Researcher: A loop tyrosine on our target, a TNase-like domain-containing protein, lies against both CDR1 and CDR3 of the starting nanobody.

The target sequence is: MYQYKAKLIKIVDGDTVDALIDCGFSTFKKERIRLYGINTPECRTRDKEEKKRGLAAKARLKELIKEGKNEFVVETTIDKKGKYGRLLGQLFRTEDSLQSYNDILVNEGHAKEYYGGKK

The nanobody starts as: QVQLVETGGGLVQAGGSLRLSCAASGRSIRFRAIAWFRQAPGTEREFVALIDPGGSTNYADSVKGRFVISRDNDKNMAYLQMNSLKSEDTAIYYCGAKEPFREDDYRNPDGYDYWGQGTQVTVSS

The two are predicted to dock like this:
Amino acid sequence: MYQYKAKLIKIVDGDTVDALIDCGFSTFKKERIRLYGINTPECRTRDKEEKKRGLAAKARLKELIKEGKNEFVVETTIDKKGKYGRLLGQLFRTEDSLQSYNDILVNEGHAKEYYGGKK
Amino acid sequence: QVQLVETGGGLVQAGGSLRLSCAASGRSIRFRAIAWFRQAPGTEREFVALIDPGGSTNYADSVKGRFVISRDNDKNMAYLQMNSLKSEDTAIYYCGAKEPFREDDYRNPDGYDYWGQGTQVTVSS
């Protein structure tokens, strides 16, 4: 488990971002990061209420990252990818932050806890 | 970055019950496995129970059916309900927390990143 400085490339949805990760040793990786332990409503659905909630979660994540000037710390195992070839991680404003953005989204009602394969 | 404090220990007669609490501060336990271990004088720290972030549990054989581990992530708390206590359950009980993505054997105390100070449980006959 390591922490890395990262810059936002784009917000994919409320639980997924693309970021440029500073891996140290002048090594930088563009990665799609899945926010560990949470799930947000789908932004691309015909269910209008789910879509509204998904867009709200995406907008909140964007706001959180913008408050950090599109820079954040990702806590992950950089060499380990989840089910869809995405890194799993927790996003923090700084390395000293007590709450991850993952935590904030759950606490604010935008996301539910989710750990893959659990029904 | 996680501080843990155990409470709820004490003296209880065999067959009785106690409920231990593990209060966390600093970073949340929401995404971490939480476990209880115990240590009697002259022994090594012994696994008691685990609850993973998703709520799945594991128990040492010696406590199955008698102890129930639980968690409340919103309150940053974990609990150990101990029923049908026996004299051999006498020990200091510790709660421990494991960082996310740790792959160590959960029964091995070396796989835990944070520990509380412990709470004494004494079971008298």

Modeller: That is target Tyr36, numbering sequentially along each chain. Every structure and binding effect here is computed, not measured. Each mutant alters the incumbent, the best nanobody so far, and the partners I name are the target's.

Researcher: Binder Arg32, in CDR1, has no stable partner. Claim: p.Arg32Tyr makes a better binder. Agree or disagree?

Modeller: Agree, it is predicted to bind far better and becomes the incumbent. Tyr32 lies against Glu75 and hydrogen-bonds to it, probably anchoring the loop on that strand. Binder Ser28 also gains a backbone hydrogen bond with Leu98, though some other contacts disappear.

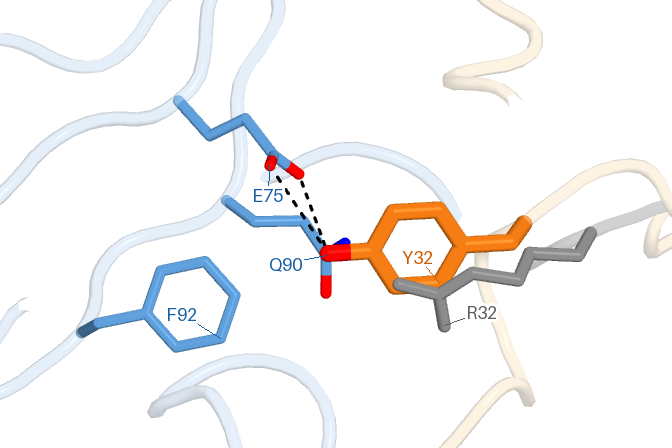
Here p.Arg32Tyr appears beside target Glu75, Gln90 and Phe92, with the old side chain gray, the new orange and the target blue. Dashes in these pictures mark polar contacts in a single prediction; some don't hold up in repeat predictions, and the text doesn't count them.

Researcher: In CDR1, Arg27 salt-bridges Glu75, rests on Phe92 and hydrogen-bonds to the Glu95 and Ser97 backbones. Arg30 salt-bridges target Asp103 and Glu113 and hydrogen-bonds to Asn107. Will p.Arg27Thr with p.Arg30Asn bind worse?

Modeller: Yes, far worse in prediction, with no reliable pose. Short, neutral side chains cannot make those salt bridges, but this pair doesn't separate the losses.

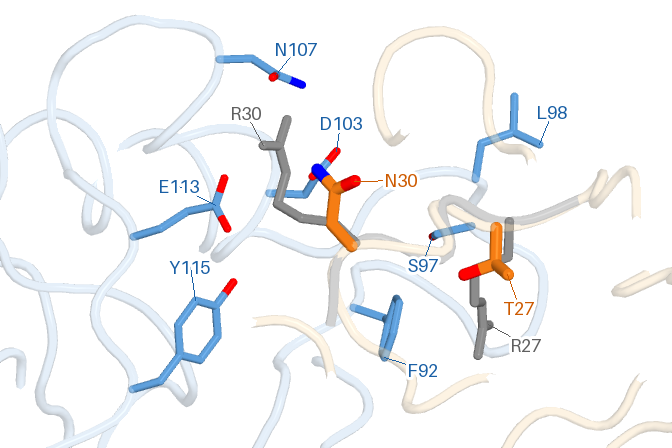
Overlaid on the incumbent's pose, p.Arg27Thr and p.Arg30Asn sit near target Phe92, Asp103 and Glu113.

Researcher: Will p.Arg27Glu alone, replacing that partner of Glu75, engage the target more strongly?

Modeller: No, much less strongly, by prediction. No convincing complex forms, plausibly because an attraction to Glu75 becomes a repulsion.

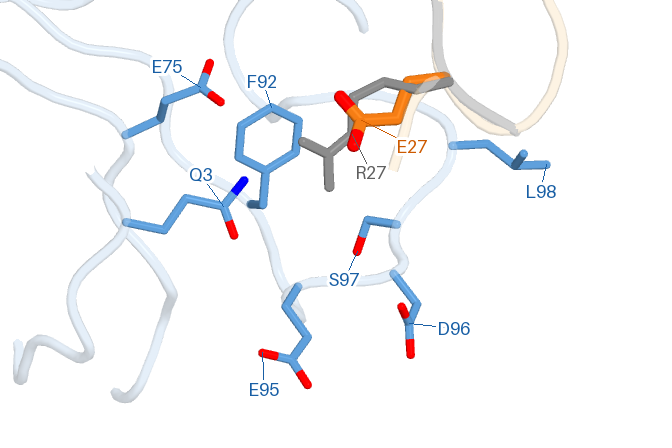
The p.Arg27Glu overlay includes target Glu75, Phe92 and Glu95.

Researcher: CDR3's Tyr114 only grazes Met1, Gln3 and Glu75. How does p.Tyr114Asp compare with the incumbent?

Modeller: Its predicted affinity falls far short, and its placement is uncertain. Such light contacts explain little, though a new negative charge near Glu75 may be unwelcome.

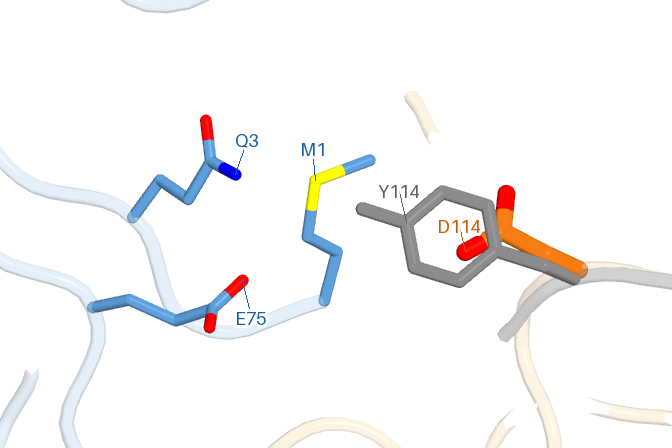
The p.Tyr114Asp overlay includes target Met1, Gln3 and Glu75.

Researcher: CDR1's Phe31 nestles among target Tyr36, Gly37, Ile38, Gln90, Asn102, Asp103 and Tyr115. Claim: p.Phe31Leu binds better. Agree?

Modeller: Disagree; it is expected to bind far worse, without a dependable pose. Leucine is hydrophobic too, but probably cannot fill this pocket as a broad, flat ring does.

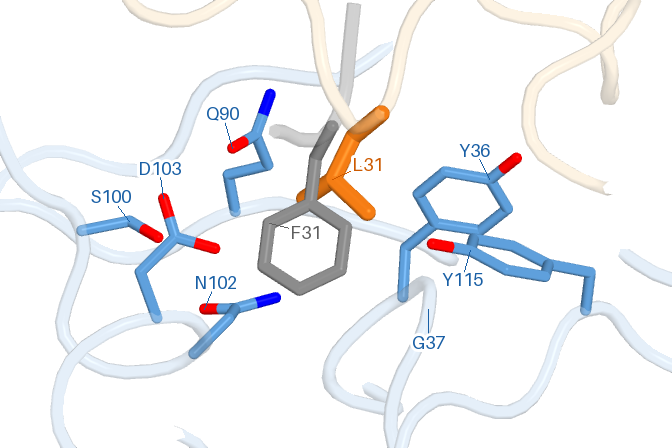
Target Tyr36, Gln90 and Tyr115 surround p.Phe31Leu.

Researcher: CDR3's Arg102 leans on Tyr2. Is p.Arg102Trp going to bind worse?

Modeller: Yes, far worse in the model, which finds no settled arrangement. A rigid, bulky ring may not fit where flexible arginine does, although that contact alone hardly explains it.

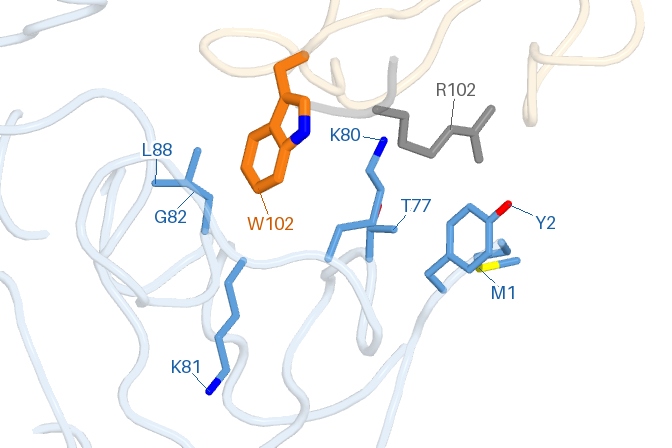
The p.Arg102Trp overlay includes target Tyr2, Thr77 and Leu88.

Researcher: Will p.Arg30Gln, changing only the arginine that bridges target Asp103 and Glu113, strengthen engagement?

Modeller: No, predicted binding is much weaker, and the pose is unreliable. Glutamine can still donate hydrogen bonds, so arginine's charge and reach probably matter.

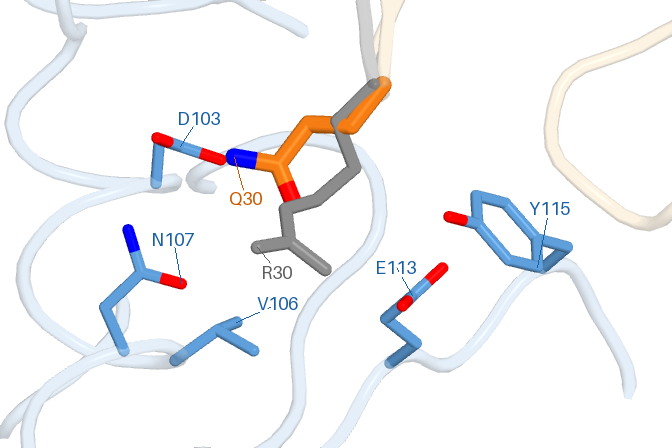
The p.Arg30Gln overlay includes target Asp103, Asn107 and Glu113.

Researcher: Tyr32 packs and hydrogen-bonds with Glu75. How does p.Tyr32Gln compare?

Modeller: It falls far short in computed affinity. Gln32 merely brushes Glu75 and Gln90, and binder Ser28 loses its backbone bond to Leu98. Polarity alone seems insufficient without the ring to position it.

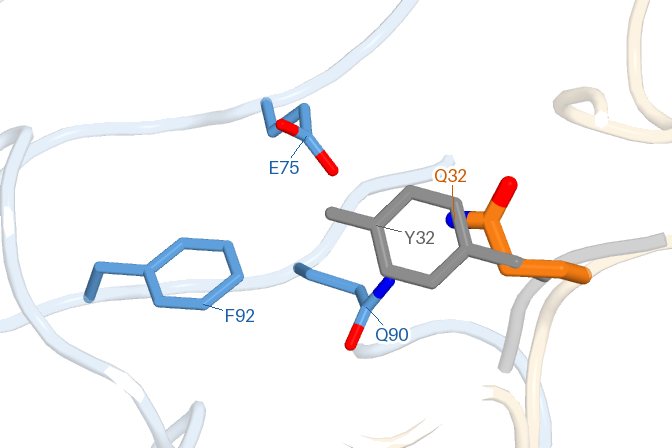
Target Glu75, Gln90 and Phe92 appear with p.Tyr32Gln.

Researcher: CDR1's Gly26 skims Asp96, Ser97 and Leu98, while Arg30 holds its salt bridges. Claim: p.Gly26Tyr with p.Arg30Tyr binds better. Agree?

Modeller: Disagree; the prediction is far worse, with no trustworthy pose. Losing arginine's charge could suffice, so the effect of position 26 remains unknown.

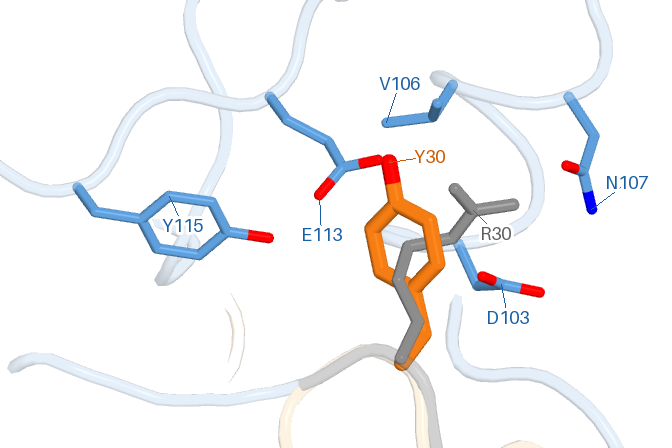
This overlay shows p.Arg30Tyr near target Asp103, Asn107 and Glu113.

Researcher: In CDR3, binder Asp113 touches Met1 and hydrogen-bonds to its backbone. Will p.Asp113Tyr bind worse when paired with p.Arg30Tyr at the salt bridges?

Modeller: Yes, it is modelled as far worse and has no clear placement. Every mutant lacking Arg30 has fared similarly, so I cannot blame the CDR3 change.

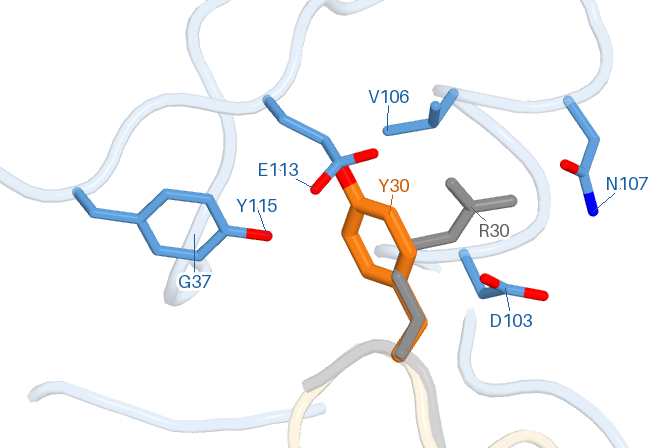
This overlay shows p.Arg30Tyr with target Asp103, Glu113 and Tyr115.

Researcher: CDR3's Pro100 rests on Tyr36. Will p.Pro100Glu engage more strongly?

Modeller: No, less strongly, as predicted. Glu100 still rests on Tyr36, so contacts don't explain the decline. Proline's rigidity may help shape the loop.

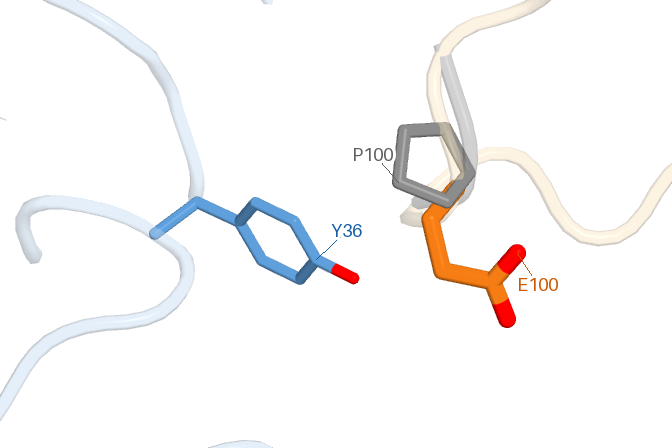
Target Tyr36 appears beside p.Pro100Glu.

Researcher: CDR3's Phe101 lies against Tyr36, Glu75, Thr76, Leu88 and Gly89, and Tyr114 grazes Met1, Gln3 and Glu75. How does p.Phe101Lys with p.Tyr114Asp compare?

Modeller: It falls far short in prediction, with no credible pose. Lysine should suit that partly hydrophobic patch poorly, but p.Tyr114Asp is already damaging alone.

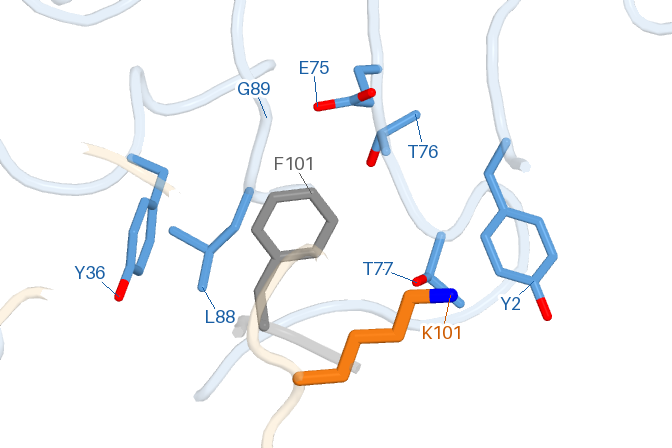
The p.Phe101Lys overlay includes target Tyr36, Thr76 and Leu88.

Researcher: Claim: p.Tyr114Ile, at that same lightly touching position, binds better. Agree?

Modeller: Disagree; predicted binding is about equal, so the incumbent stays. Ile114 just reaches Met1. Binder Tyr32 gains contact with Met1, while Phe101 loses Glu75. Position 114 apparently tolerates a nonaromatic hydrophobe, unlike aspartate.

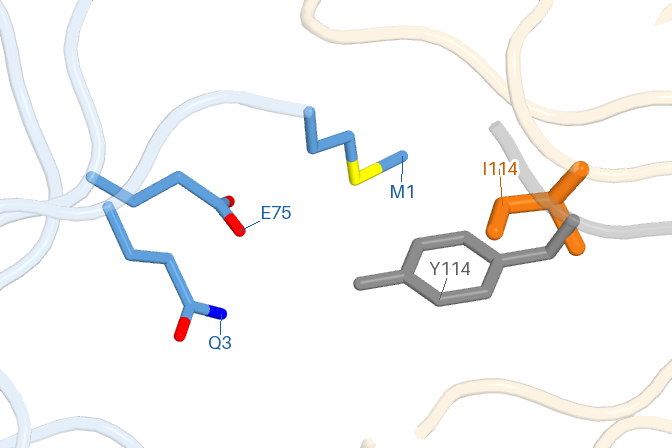
Target Met1, Gln3 and Glu75 appear with p.Tyr114Ile.

Researcher: CDR1's Ser28 bonds backbone to backbone with Leu98, and Tyr114 still grazes Met1, Gln3 and Glu75. Will p.Ser28Thr with p.Tyr114Trp bind worse?

Modeller: No, it is predicted to bind better and becomes the incumbent. Thr28 keeps that bond, packs against Leu98, and adds hydrogen bonds to Leu98's backbone and target Asp103. Trp114 settles against Met1, and binder Tyr32 hydrogen-bonds to Gln90. Threonine's methyl and tryptophan's larger ring could each improve the fit.

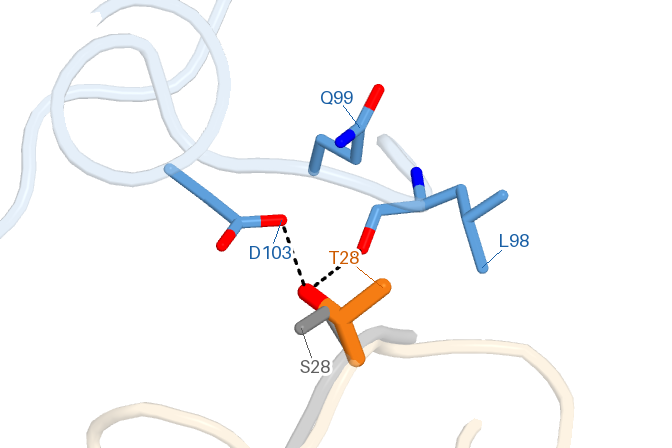
Target Leu98, Gln99 and Asp103 appear with p.Ser28Thr.

Researcher: Binder Glu103, in CDR3, now scarcely reaches Lys80. Will p.Glu103Pro engage more strongly?

Modeller: No, the model has it binding less strongly. Pro103 has no lasting partner, binder Arg27 loses its bond to Ser97, and Pro53 leaves Tyr36. Proline may distort CDR3 and disturb the wider fit.

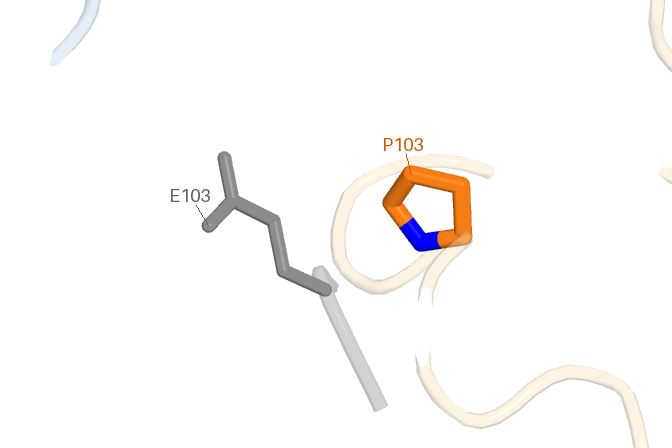
With the old binder overlaid on the new pose, p.Glu103Pro has no target residue close enough to draw.

Researcher: CDR3's Glu99 touches Met1 and sits against the similarly charged Glu75. How does p.Glu99Leu compare?

Modeller: It outperforms the incumbent in prediction and replaces it. Leu99 packs against Tyr2 and Glu75, probably relieving repulsion while preserving contact. Binder Gln1 and Arg102 gain hydrogen bonds to Gln3 and Tyr2 respectively, though binder Asp113 loses its bond to Met1.

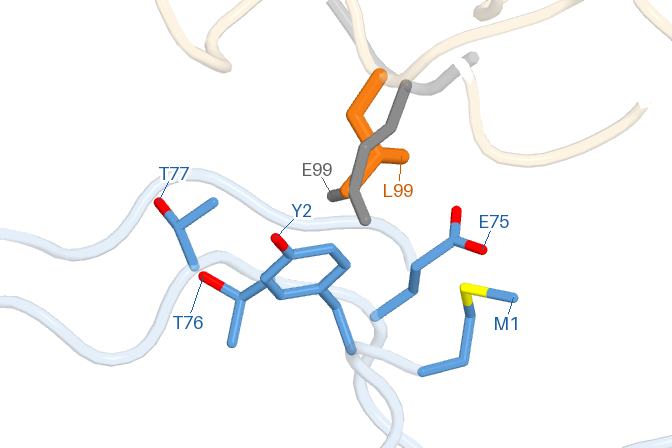
Target Met1, Tyr2 and Glu75 surround p.Glu99Leu.

Researcher: Thr28 bonds to target Leu98 and Asp103, and Phe31 fills the pocket by Tyr36. Claim: p.Thr28Trp with p.Phe31Asn binds better. Agree?

Modeller: Disagree; it is predicted to bind worse. Trp28 keeps the packing and backbone pairing with Leu98 but loses threonine's other hydrogen bonds. Asn31 touches Tyr36 and hydrogen-bonds to Gln90 and Tyr115, yet fills less of the pocket. Either change could be responsible.

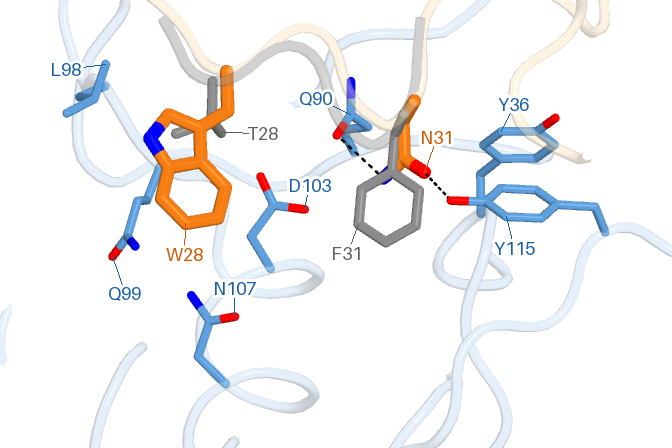
Here p.Phe31Asn and p.Thr28Trp appear with target Tyr36, Gln90, Leu98 and Tyr115.

Researcher: With Phe31 in that pocket and Tyr32 bonded to Glu75, will p.Phe31Val with p.Tyr32Phe bind worse?

Modeller: Yes, far worse by prediction, and the pose shifts. Val31 reaches only Tyr36 and Gln90, Phe32 has no stable partner, and binder Arg27 loses its bonds to Glu95 and Ser97. The emptier pocket and missing hydroxyl may both contribute.

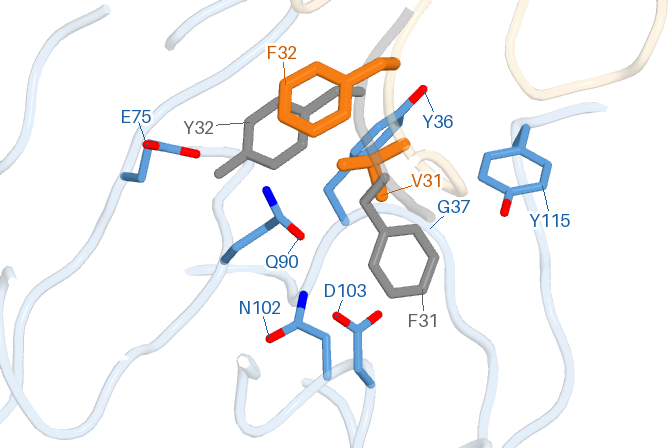
Target Tyr36, Glu75 and Gln90 appear with p.Phe31Val and p.Tyr32Phe.

Researcher: Which design is best overall?

Modeller: The one carrying p.Ser28Thr, p.Arg32Tyr, p.Glu99Leu and p.Tyr114Trp. It is predicted to bind far better than the start, with a confidently modelled interface.

Its sequence is: QVQLVETGGGLVQAGGSLRLSCAASGRTIRFYAIAWFRQAPGTEREFVALIDPGGSTNYADSVKGRFVISRDNDKNMAYLQMNSLKSEDTAIYYCGAKLPFREDDYRNPDGYDWWGQGTQVTVSS

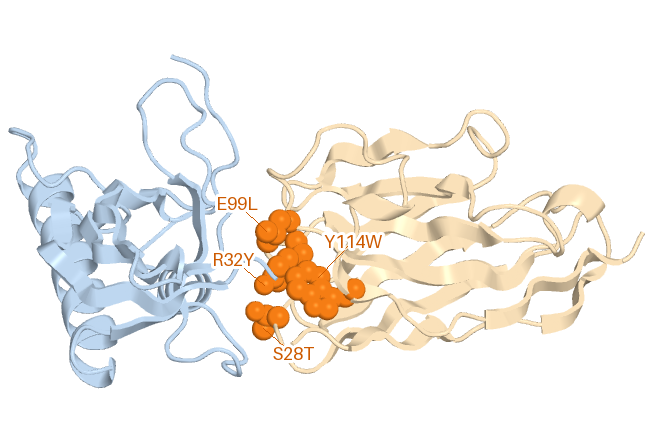
The final complex shows the target pale blue, the binder pale orange and the changed side chains as orange spheres.

Researcher: What does this target want from a binder?

Modeller: The predictions favor a CDR1 with arginines at 27 and 30, facing target Glu75 and the target's Asp103 and Glu113 respectively. They favor phenylalanine at 31 for the pocket by Tyr36, and tyrosine at 32 to pack and hydrogen-bond with Glu75.

In CDR3, they favor leucine at 99, proline at 100 and arginine at 102, with Phe101 lying against target Tyr36 and Leu88. Threonine at 28 and tryptophan at 114 are supported only as a pair.

They argue against acidic side chains near target Glu75, smaller residues at 31, tryptophan at 102 and proline at binder position 103.